Fitting a helical minibinder to a greasy, positively charged site on a glycosyltransferase

The site on this Bacteroidales glycosyltransferase mixes exposed hydrophobic side chains with many lysines and arginines. A binder has to cover the greasy parts while leaving the charged groups either paired or wet, and because lysine and arginine have long nonpolar stems, it is rarely obvious whether to offer them an acid or a hydrocarbon. All structures and effects on binding described here come from computation, and none has been observed experimentally.

Target sequence: MNVLIITRNFYPYNNIGSFRINSFAKYFRKAGNSVTVVAEGERDEAITWNGCDIHYIKDPIMTPKYLHNLEQKNKKWTLRRVIRALESRIFLGGPCIWRAKTCKKVEELFQKNNFDVVLSSYGPLTPHALVMKVLKKRYKFFWIADMRDEMSKLPYYSKIHTKRLAFYERNILEKADLVLSVSKPLIDDFKTMCSHDRFLEVRNGYDYEECYEVNFQPQFTMGYIGRFYWMATPDNFLRPFRN

The starting binder, with 65 residues and three helices: MDFFIEIFEVLKEYLGEEQAENFIKKLAEVEALMDKSDGDDERYDDLEDLVDYGLYQLYSNVEKR

Here is the predicted structure of the unmutated complex.
Amino acid sequence: MNVLIITRNFYPYNNIGSFRINSFAKYFRKAGNSVTVVAEGERDEAITWNGCDIHYIKDPIMTPKYLHNLEQKNKKWTLRRVIRALESRIFLGGPCIWRAKTCKKVEELFQKNNFDVVLSSYGPLTPHALVMKVLKKRYKFFWIADMRDEMSKLPYYSKIHTKRLAFYERNILEKADLVLSVSKPLIDDFKTMCSHDRFLEVRNGYDYEECYEVNFQPQFTMGYIGRFYWMATPDNFLRPFRN
Amino acid sequence: MDFFIEIFEVLKEYLGEEQAENFIKKLAEVEALMDKSDGDDERYDDLEDLVDYGLYQLYSNVEKR
Repeated sequence: MNVLIITRNFYPYNNIGSFRINSFAKYFRKAGNSVTVVAEGERDEAITWNGCDIHYIKDPIMTPKYLHNLEQKNKKWTLRRVIRALESRIFLGGPCIWRAKTCKKVEELFQKNNFDVVLSSYGPLTPHALVMKVLKKRYKFFWIADMRDEMSKLPYYSKIHTKRLAFYERNILEKADLVLSVSKPLIDDFKTMCSHDRFLEVRNGYDYEECYEVNFQPQFTMGYIGRFYWMATPDNFLRPFRN
Repeated sequence: MDFFIEIFEVLKEYLGEEQAENFIKKLAEVEALMDKSDGDDERYDDLEDLVDYGLYQLYSNVEKR
């Protein structure tokens, strides 16, 4: 199968969110799938990593850390500051320019290849929104949504942004073919927000190779969760994996 | 409202006066909808997408120059 992963955090960033998605890419490759990753990076560039094709997309609106204090003290508006203020004030607090650039790259990739599976992940809901609002309207694939947090319940957002996030979360959970999450309690909460029960727990690990191998469900790593297998005859085909 | 006044001079510099005024009108429409609706109004999606696309076009055109 041809797998596309859309995420903000990925190799080489050194954080738990990146390590999780690195492991997903490796598991899909070990299962014999073609893997393409579109992720945020410091430059617009492409590399090969562990047999995966990675396309990095720079977010040009992010202020480099070494300039952050200077921009805060400078009261003059620049185009970058205008765009960032609009992203924070009106949208999901996510990087709308990065999303638009990523959409262009992903559409170019779809013109060259079909993808059987699209996995979207964190940052905040931006990759999920791209899949739901754009890709699902134009292409056919099995959509895996990696939902690691209830973004609408985090204390970082305004009241209206919290309501928009909750609306996006409900729609993402309902429309995804499979939802991944990090714990059973979080899955139980998500199940109250949609009409289906297609959820899989995949925990974050302390030792990435060992923990992901232990916590990763066999049906996920074998690529059997492809659209045909899940949609053809779910009860009869799932009997060997249900217990 | 003061926010839109503050950014207008920047938008005017990059877009010209007419296009900056039109963009501010669209932003004001989005804010008015945000004030009056819950986050589940379908019109909010369309207006967000329009402003998103406008910001990308603004950024892309300036980057080319």

Each mutant is compared with its parent, meaning the best design up to that point.

The first mutant combines F3R, L11I and V30F. On the binder's first helix, F3 lies against the target's W77, A85, L86 and R89, while L11 only grazes target V82. V30, on the second helix, touches target I90. Predicted affinity decreases, and the complex can no longer be modelled reliably. An arginine in a mostly nonpolar patch, beside the target's own R89, is a plausible cause, though the extra bulk at position 30 could also matter. The starting design stays the parent.

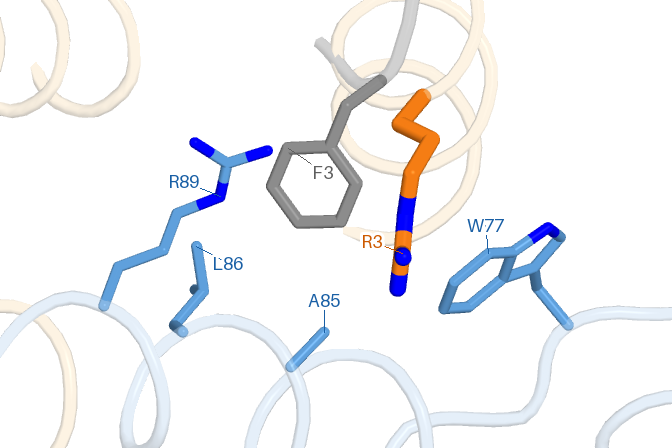
F3R beside target W77, A85, L86 and R89, with the old side chain in gray, the new one in orange and target residues in blue. Only one of the repeated predictions is pictured each time, with dashes for its possible hydrogen bonds; the discussion ignores those that don't recur across predictions.

D45S and D52I remove two acids from the third helix, where D45 forms a salt bridge with the target's R164 and D52 with its R99. This mutant is predicted to bind better and becomes the parent. S45 hydrogen bonds to target K133, and I52 settles against target F91, C96 and the side chain of R99, whose charge is now paired by binder D49. Position 52 probably suits a hydrophobe because its surroundings are largely nonpolar and a neighbor can supply the acid, although the two mutations are not tested separately.

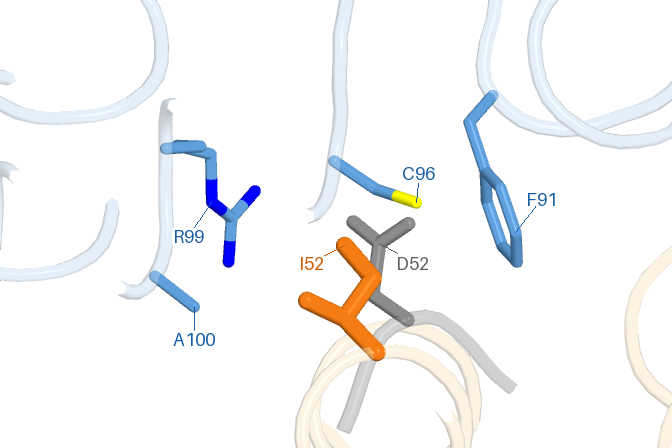
D52I with target F91, C96, R99 and A100.

Next come E48A and L55M. In the parent, E48 touches the target's F91, pairs with K133 and hydrogen bonds to Y168, while L55 rests on target L86 and F91. The result is a predicted loss, so neither is kept. A48 hardly reaches the target, and M55 shifts to target I83 and L86, leaving F91. Losing a glutamate that makes both polar and nonpolar contacts looks costly, but the methionine may share the blame.

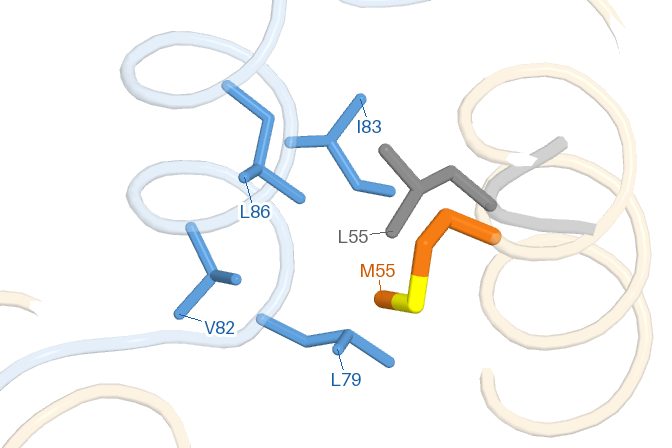
L55M, with the old binder laid onto the new pose, near target L79, V82, I83 and L86.

D49Y and Y56D move an acid along the third helix. D49 bridges the target's R99 and K133, and Y56 lies over its I97, A100 and K101. Predicted affinity decreases, and the parent stands. Y49 merely brushes target R138, while D56 stays near I97 and A100 and finds a salt bridge to target K104. That new pair likely fails to repay the loss of a well-placed acid and an aromatic ring.

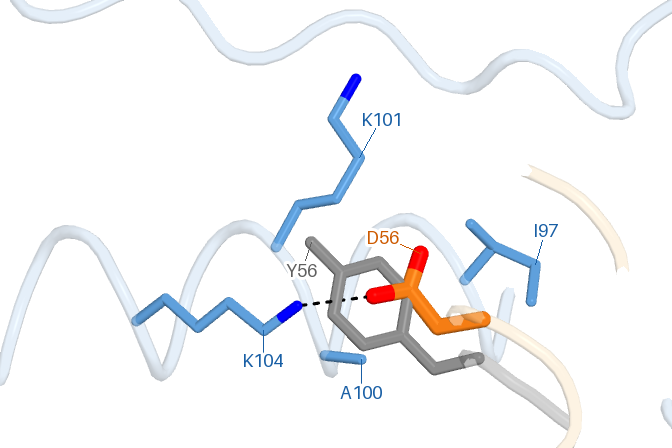
Y56D with target I97, A100, K101 and K104.

L11F and V51I enlarge two hydrophobes. L11 has no consistent contact with the target at this stage, and V51 touches target F91. Here there is a predicted gain, and both mutations carry forward. F11 reaches the target's V82, and I51 remains against F91 with an extra carbon. Either or both may be filling space that the smaller residues left open.

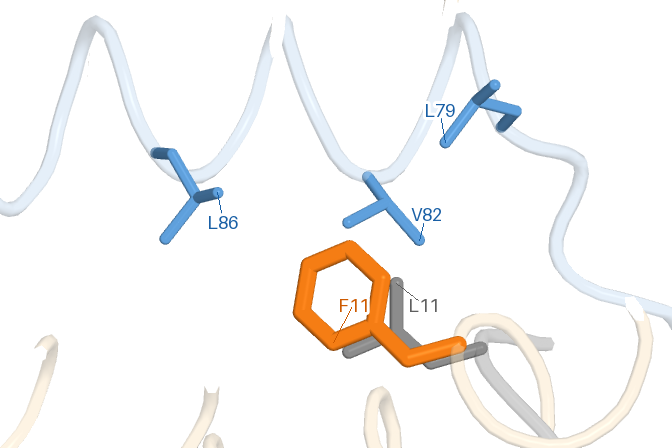
L11F with target L79, V82 and L86.

E42Y and Y44M sit near the start of the third helix, where E42 just skims the target's K137 and Y44 leans on its F167. Predicted affinity is essentially unchanged, and the parent is retained. Y42 contacts target F167 and hydrogen bonds to N171, while M44 lies along target R164. Binder E48 switches from target K133 to R164, and binder D35 loses its bridge to R164, so the gains and losses may simply cancel.

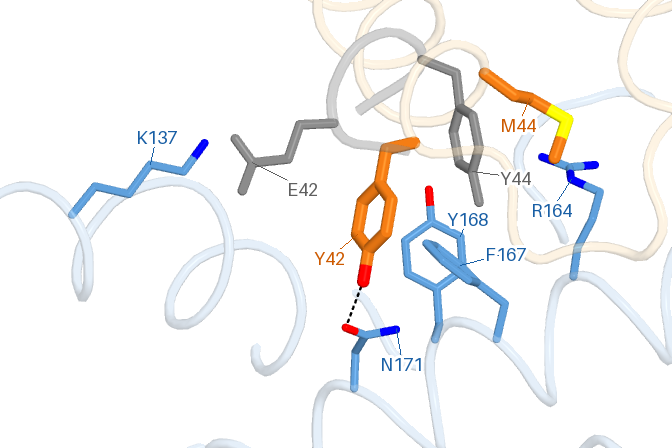
E42Y and Y44M with target K137, R164, F167, Y168 and N171.

The following mutant carries S45A and Y59L. S45 hydrogen bonds to the target's K133, and Y59, toward the end of the third helix, spans target P60, I61, I83 and I97. It is predicted to bind worse and is dropped. A45 has only a faint touch on K133 and Y168, and L59 keeps just P60. Leucine is probably too small to cover this hydrophobic patch, and the missing serine hydroxyl may add to the cost.

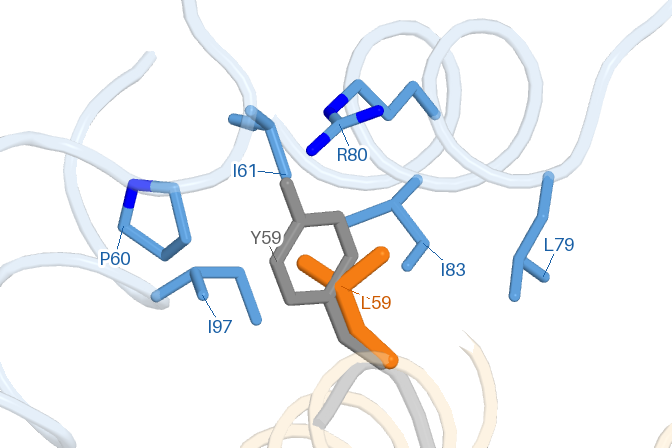
Y59L with target P60, I61, L79, R80, I83 and I97.

S45G and Y59K revisit the same positions, replacing the serine that bonds to target K133 and the tyrosine that covers the patch around target I61 and I97. The predicted loss is large, with no dependable bound structure, and the parent stays. Glycine tends to destabilize helices, and lysine would bring a positive charge to a greasy spot on an already basic surface. Both are reasonable suspects.

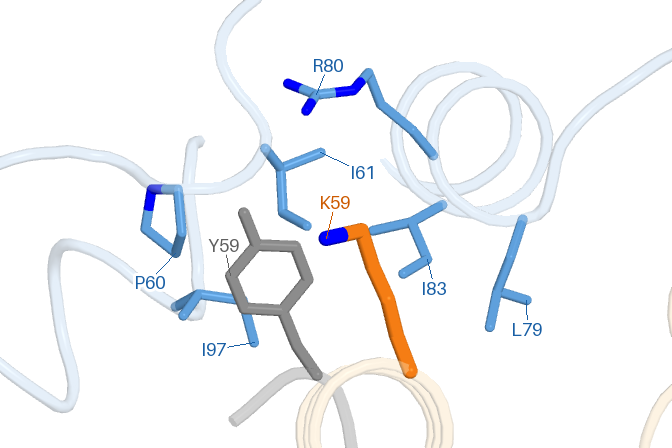
Y59K with target P60, I61, L79, R80, I83 and I97.

I7A is a single mutation in the first helix, at a residue that contacts the target's V82. Predicted affinity increases, making this the new parent. A7 still touches V82, and its neighbors pick up contacts: binder F3 with target V82, V10 with target T78, and F11 with target L79. The isoleucine may have been propping the helix away from the surface, so that trimming it lets the surrounding residues seat better.

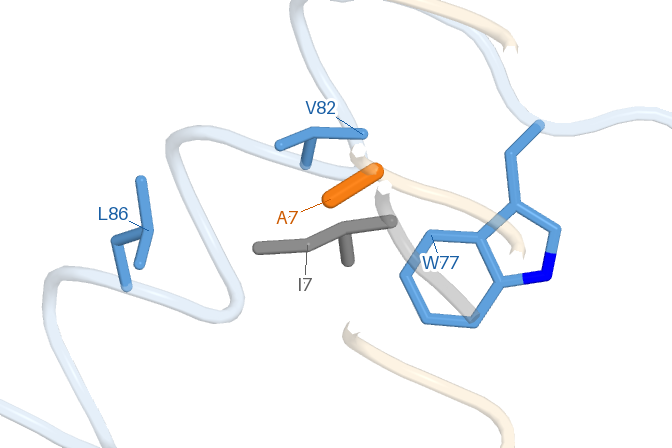
I7A with target W77, V82 and L86.

E6L, L55R and L58M are tried together. E6 lies against the target's W77, L55 against its L86 and F91, and L58 against its L79. This mutant is predicted to bind much worse, and it is discarded. No trustworthy placement on the target emerges. The likeliest cause is R55, which would bury a charge in the hydrophobic center of the interface, though it is not isolated from the other two.

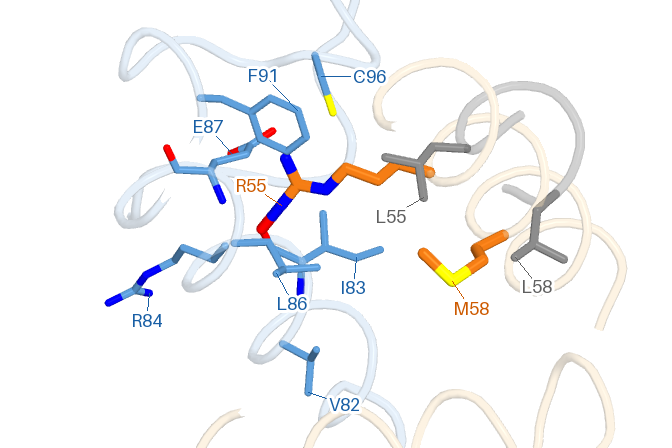
L55R and L58M with target V82, I83, R84, L86, E87, F91 and C96.

E6A and D41Y act at opposite ends of the interface, with E6 beside the target's W77 and D41 at the fringe of its F167. The prediction shows no real change, so the parent remains. A6 keeps the W77 contact, and Y41 stretches across target K163, R164 and F167. The broader contact brings no net benefit in this combination, and the contacts alone do not say why.

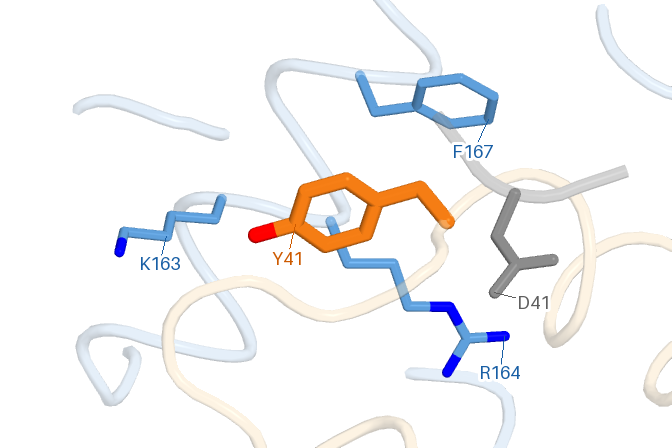
D41Y with target K163, R164 and F167.

Then come D41A and Y44I. D41 scarcely meets the target's F167, while Y44 now lies along target R164 and hydrogen bonds to the backbone of target I90. A predicted gain follows, and both are adopted. A41 and binder E42 now contact F167, and I44 stays against R164 without the hydrogen bond. Shedding an unpaired acid and a bulky ring may let this end of the helix fit more snugly.

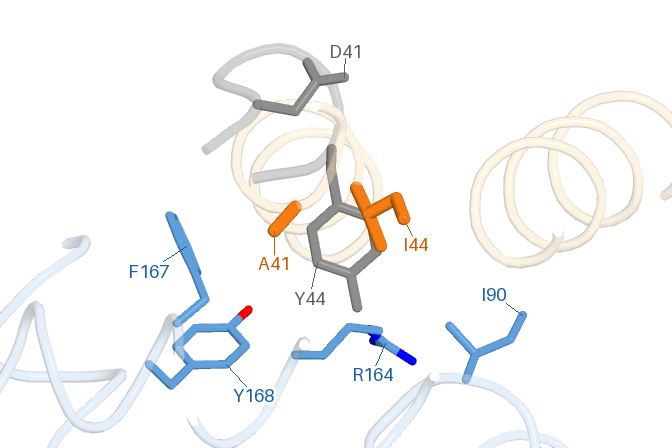
Y44I and D41A with target I90, R164, F167 and Y168.

M34L and L58I are conservative swaps. M34, on the second helix, touches the target's I160, and L58 touches its L79. Predicted affinity holds about level, and neither is kept. L34 moves to target I90 and R164, I58 stays on L79, and binder S45 loses a backbone hydrogen bond to target K133. Similar hydrophobes appear to do a similar job at these positions.

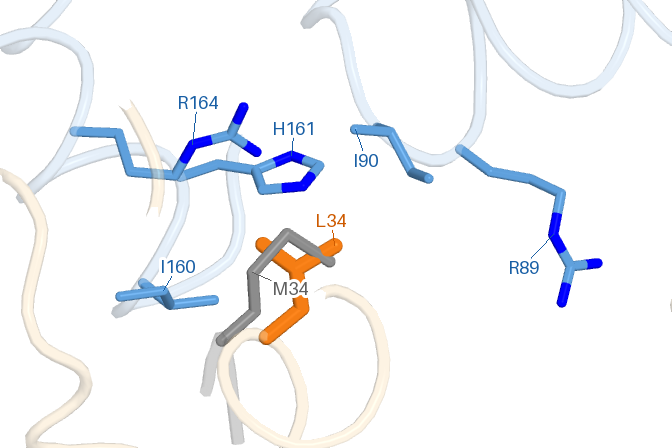
M34L with target R89, I90, I160, H161 and R164.

Another mutant combines F3L, A41Y and V62S. F3 covers the target's W77, V82, A85, L86 and R89, A41 meets its F167, and V62 meets its L79. Predicted affinity increases, and all three pass to the new parent. L3 keeps the phenylalanine's partners except V82, Y41 spans target K163, R164 and F167, and S62 largely lets go of L79. Elsewhere, binder Y14 contacts L79, E13 pairs with target K76, and L55 reaches target C96. Tyrosine at 41 gave no net gain earlier alongside E6A, so it may need the smaller I44 nearby, or the benefit may come from the other two mutations.

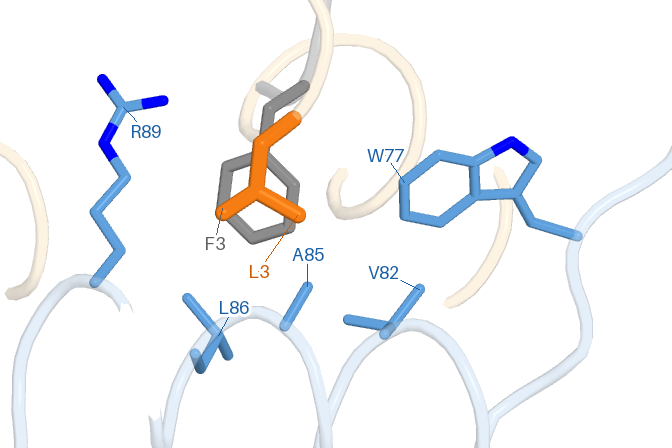
F3L with target W77, V82, A85, L86 and R89.

L27I and M34V put beta-branched residues into the second helix, where L27 contacts the target's L86 and M34 its I160 and R164. The mutant is predicted to bind about as well as the parent, which stays. I27 adds target I90 and V34 keeps both partners, but binder S45 slips off target Y168 and L55 off target F91. Again, position 34 seems to accept various nonpolar shapes.

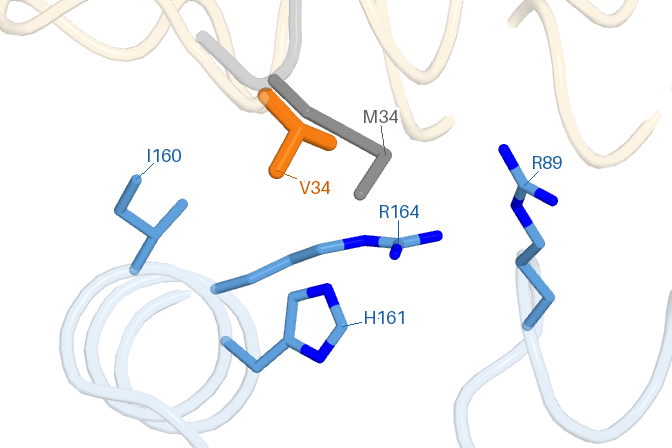
M34V with target R89, I160, H161 and R164.

E6Y replaces the glutamate that lies against the target's W77. There is no appreciable change in predicted affinity, and it is not kept. Y6 contacts the same tryptophan and gains no other partner. Since alanine also sat here in a neutral mutant, this contact probably depends little on side chain identity.

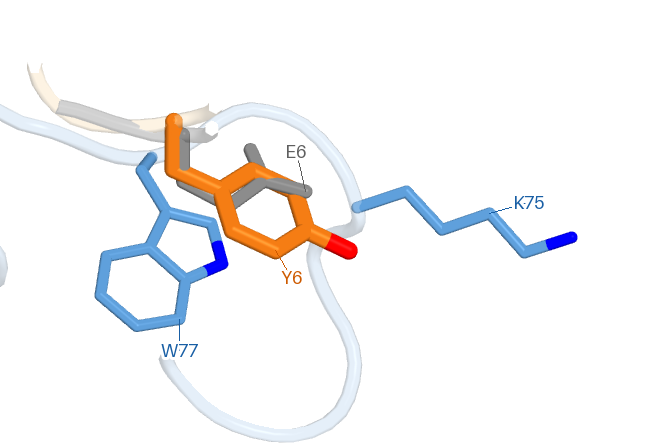
E6Y with target K75 and W77.

The best design overall is the parent produced by F3L, A41Y and V62S. Relative to the start it carries F3L, I7A, L11F, D41Y, Y44I, D45S, V51I, D52I and V62S. It is predicted to bind far better than the starting design, and its interface is modelled with confidence.

Final sequence: MDLFIEAFEVFKEYLGEEQAENFIKKLAEVEALMDKSDGDYERISDLEDLIIYGLYQLYSNSEKR

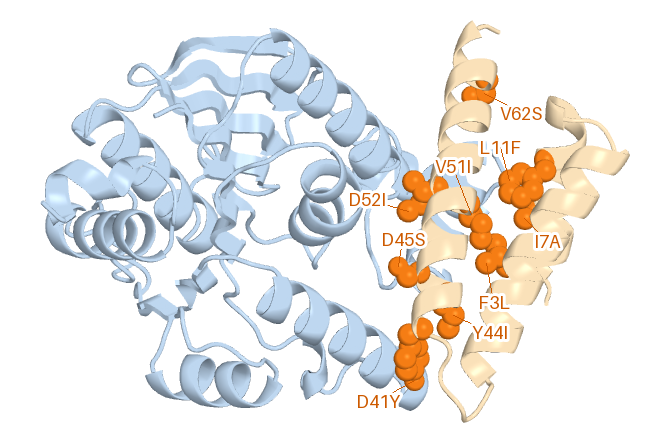
The whole final complex, with the target in pale blue, the binder in pale orange and side chains that differ from the start as orange spheres.

The predictions favor a continuous hydrophobic face over the target's W77, L79, V82, L86, I90, F91 and C96. On the binder's first helix, that means L3, V10 and F11 with a small residue at 7, the only improvement traced to a single mutation. L27 and V30 continue the face, and the third helix completes it with aliphatic residues at 51, 52, 55 and 58. Tyrosines at 56 and 59 cover the region around target P60, I61, I97 and A100, and Y41 lies over target F167 at the other end.

Polar residues are favored where they have well-placed partners: binder E48 with target R164 and Y168, D49 with target R99 and K133, and S45 with target K133. Binder E13 and E31 pair with target K76 and R89. Position 6 appears tolerant, and 34 accepts several hydrophobes. The changes to avoid, bearing in mind that each was tested alongside others, are positive charges at 3, 55 or 59, loss of the acids at 48 and 49, removal of the rings at 56 and 59, and alanine or glycine at 45.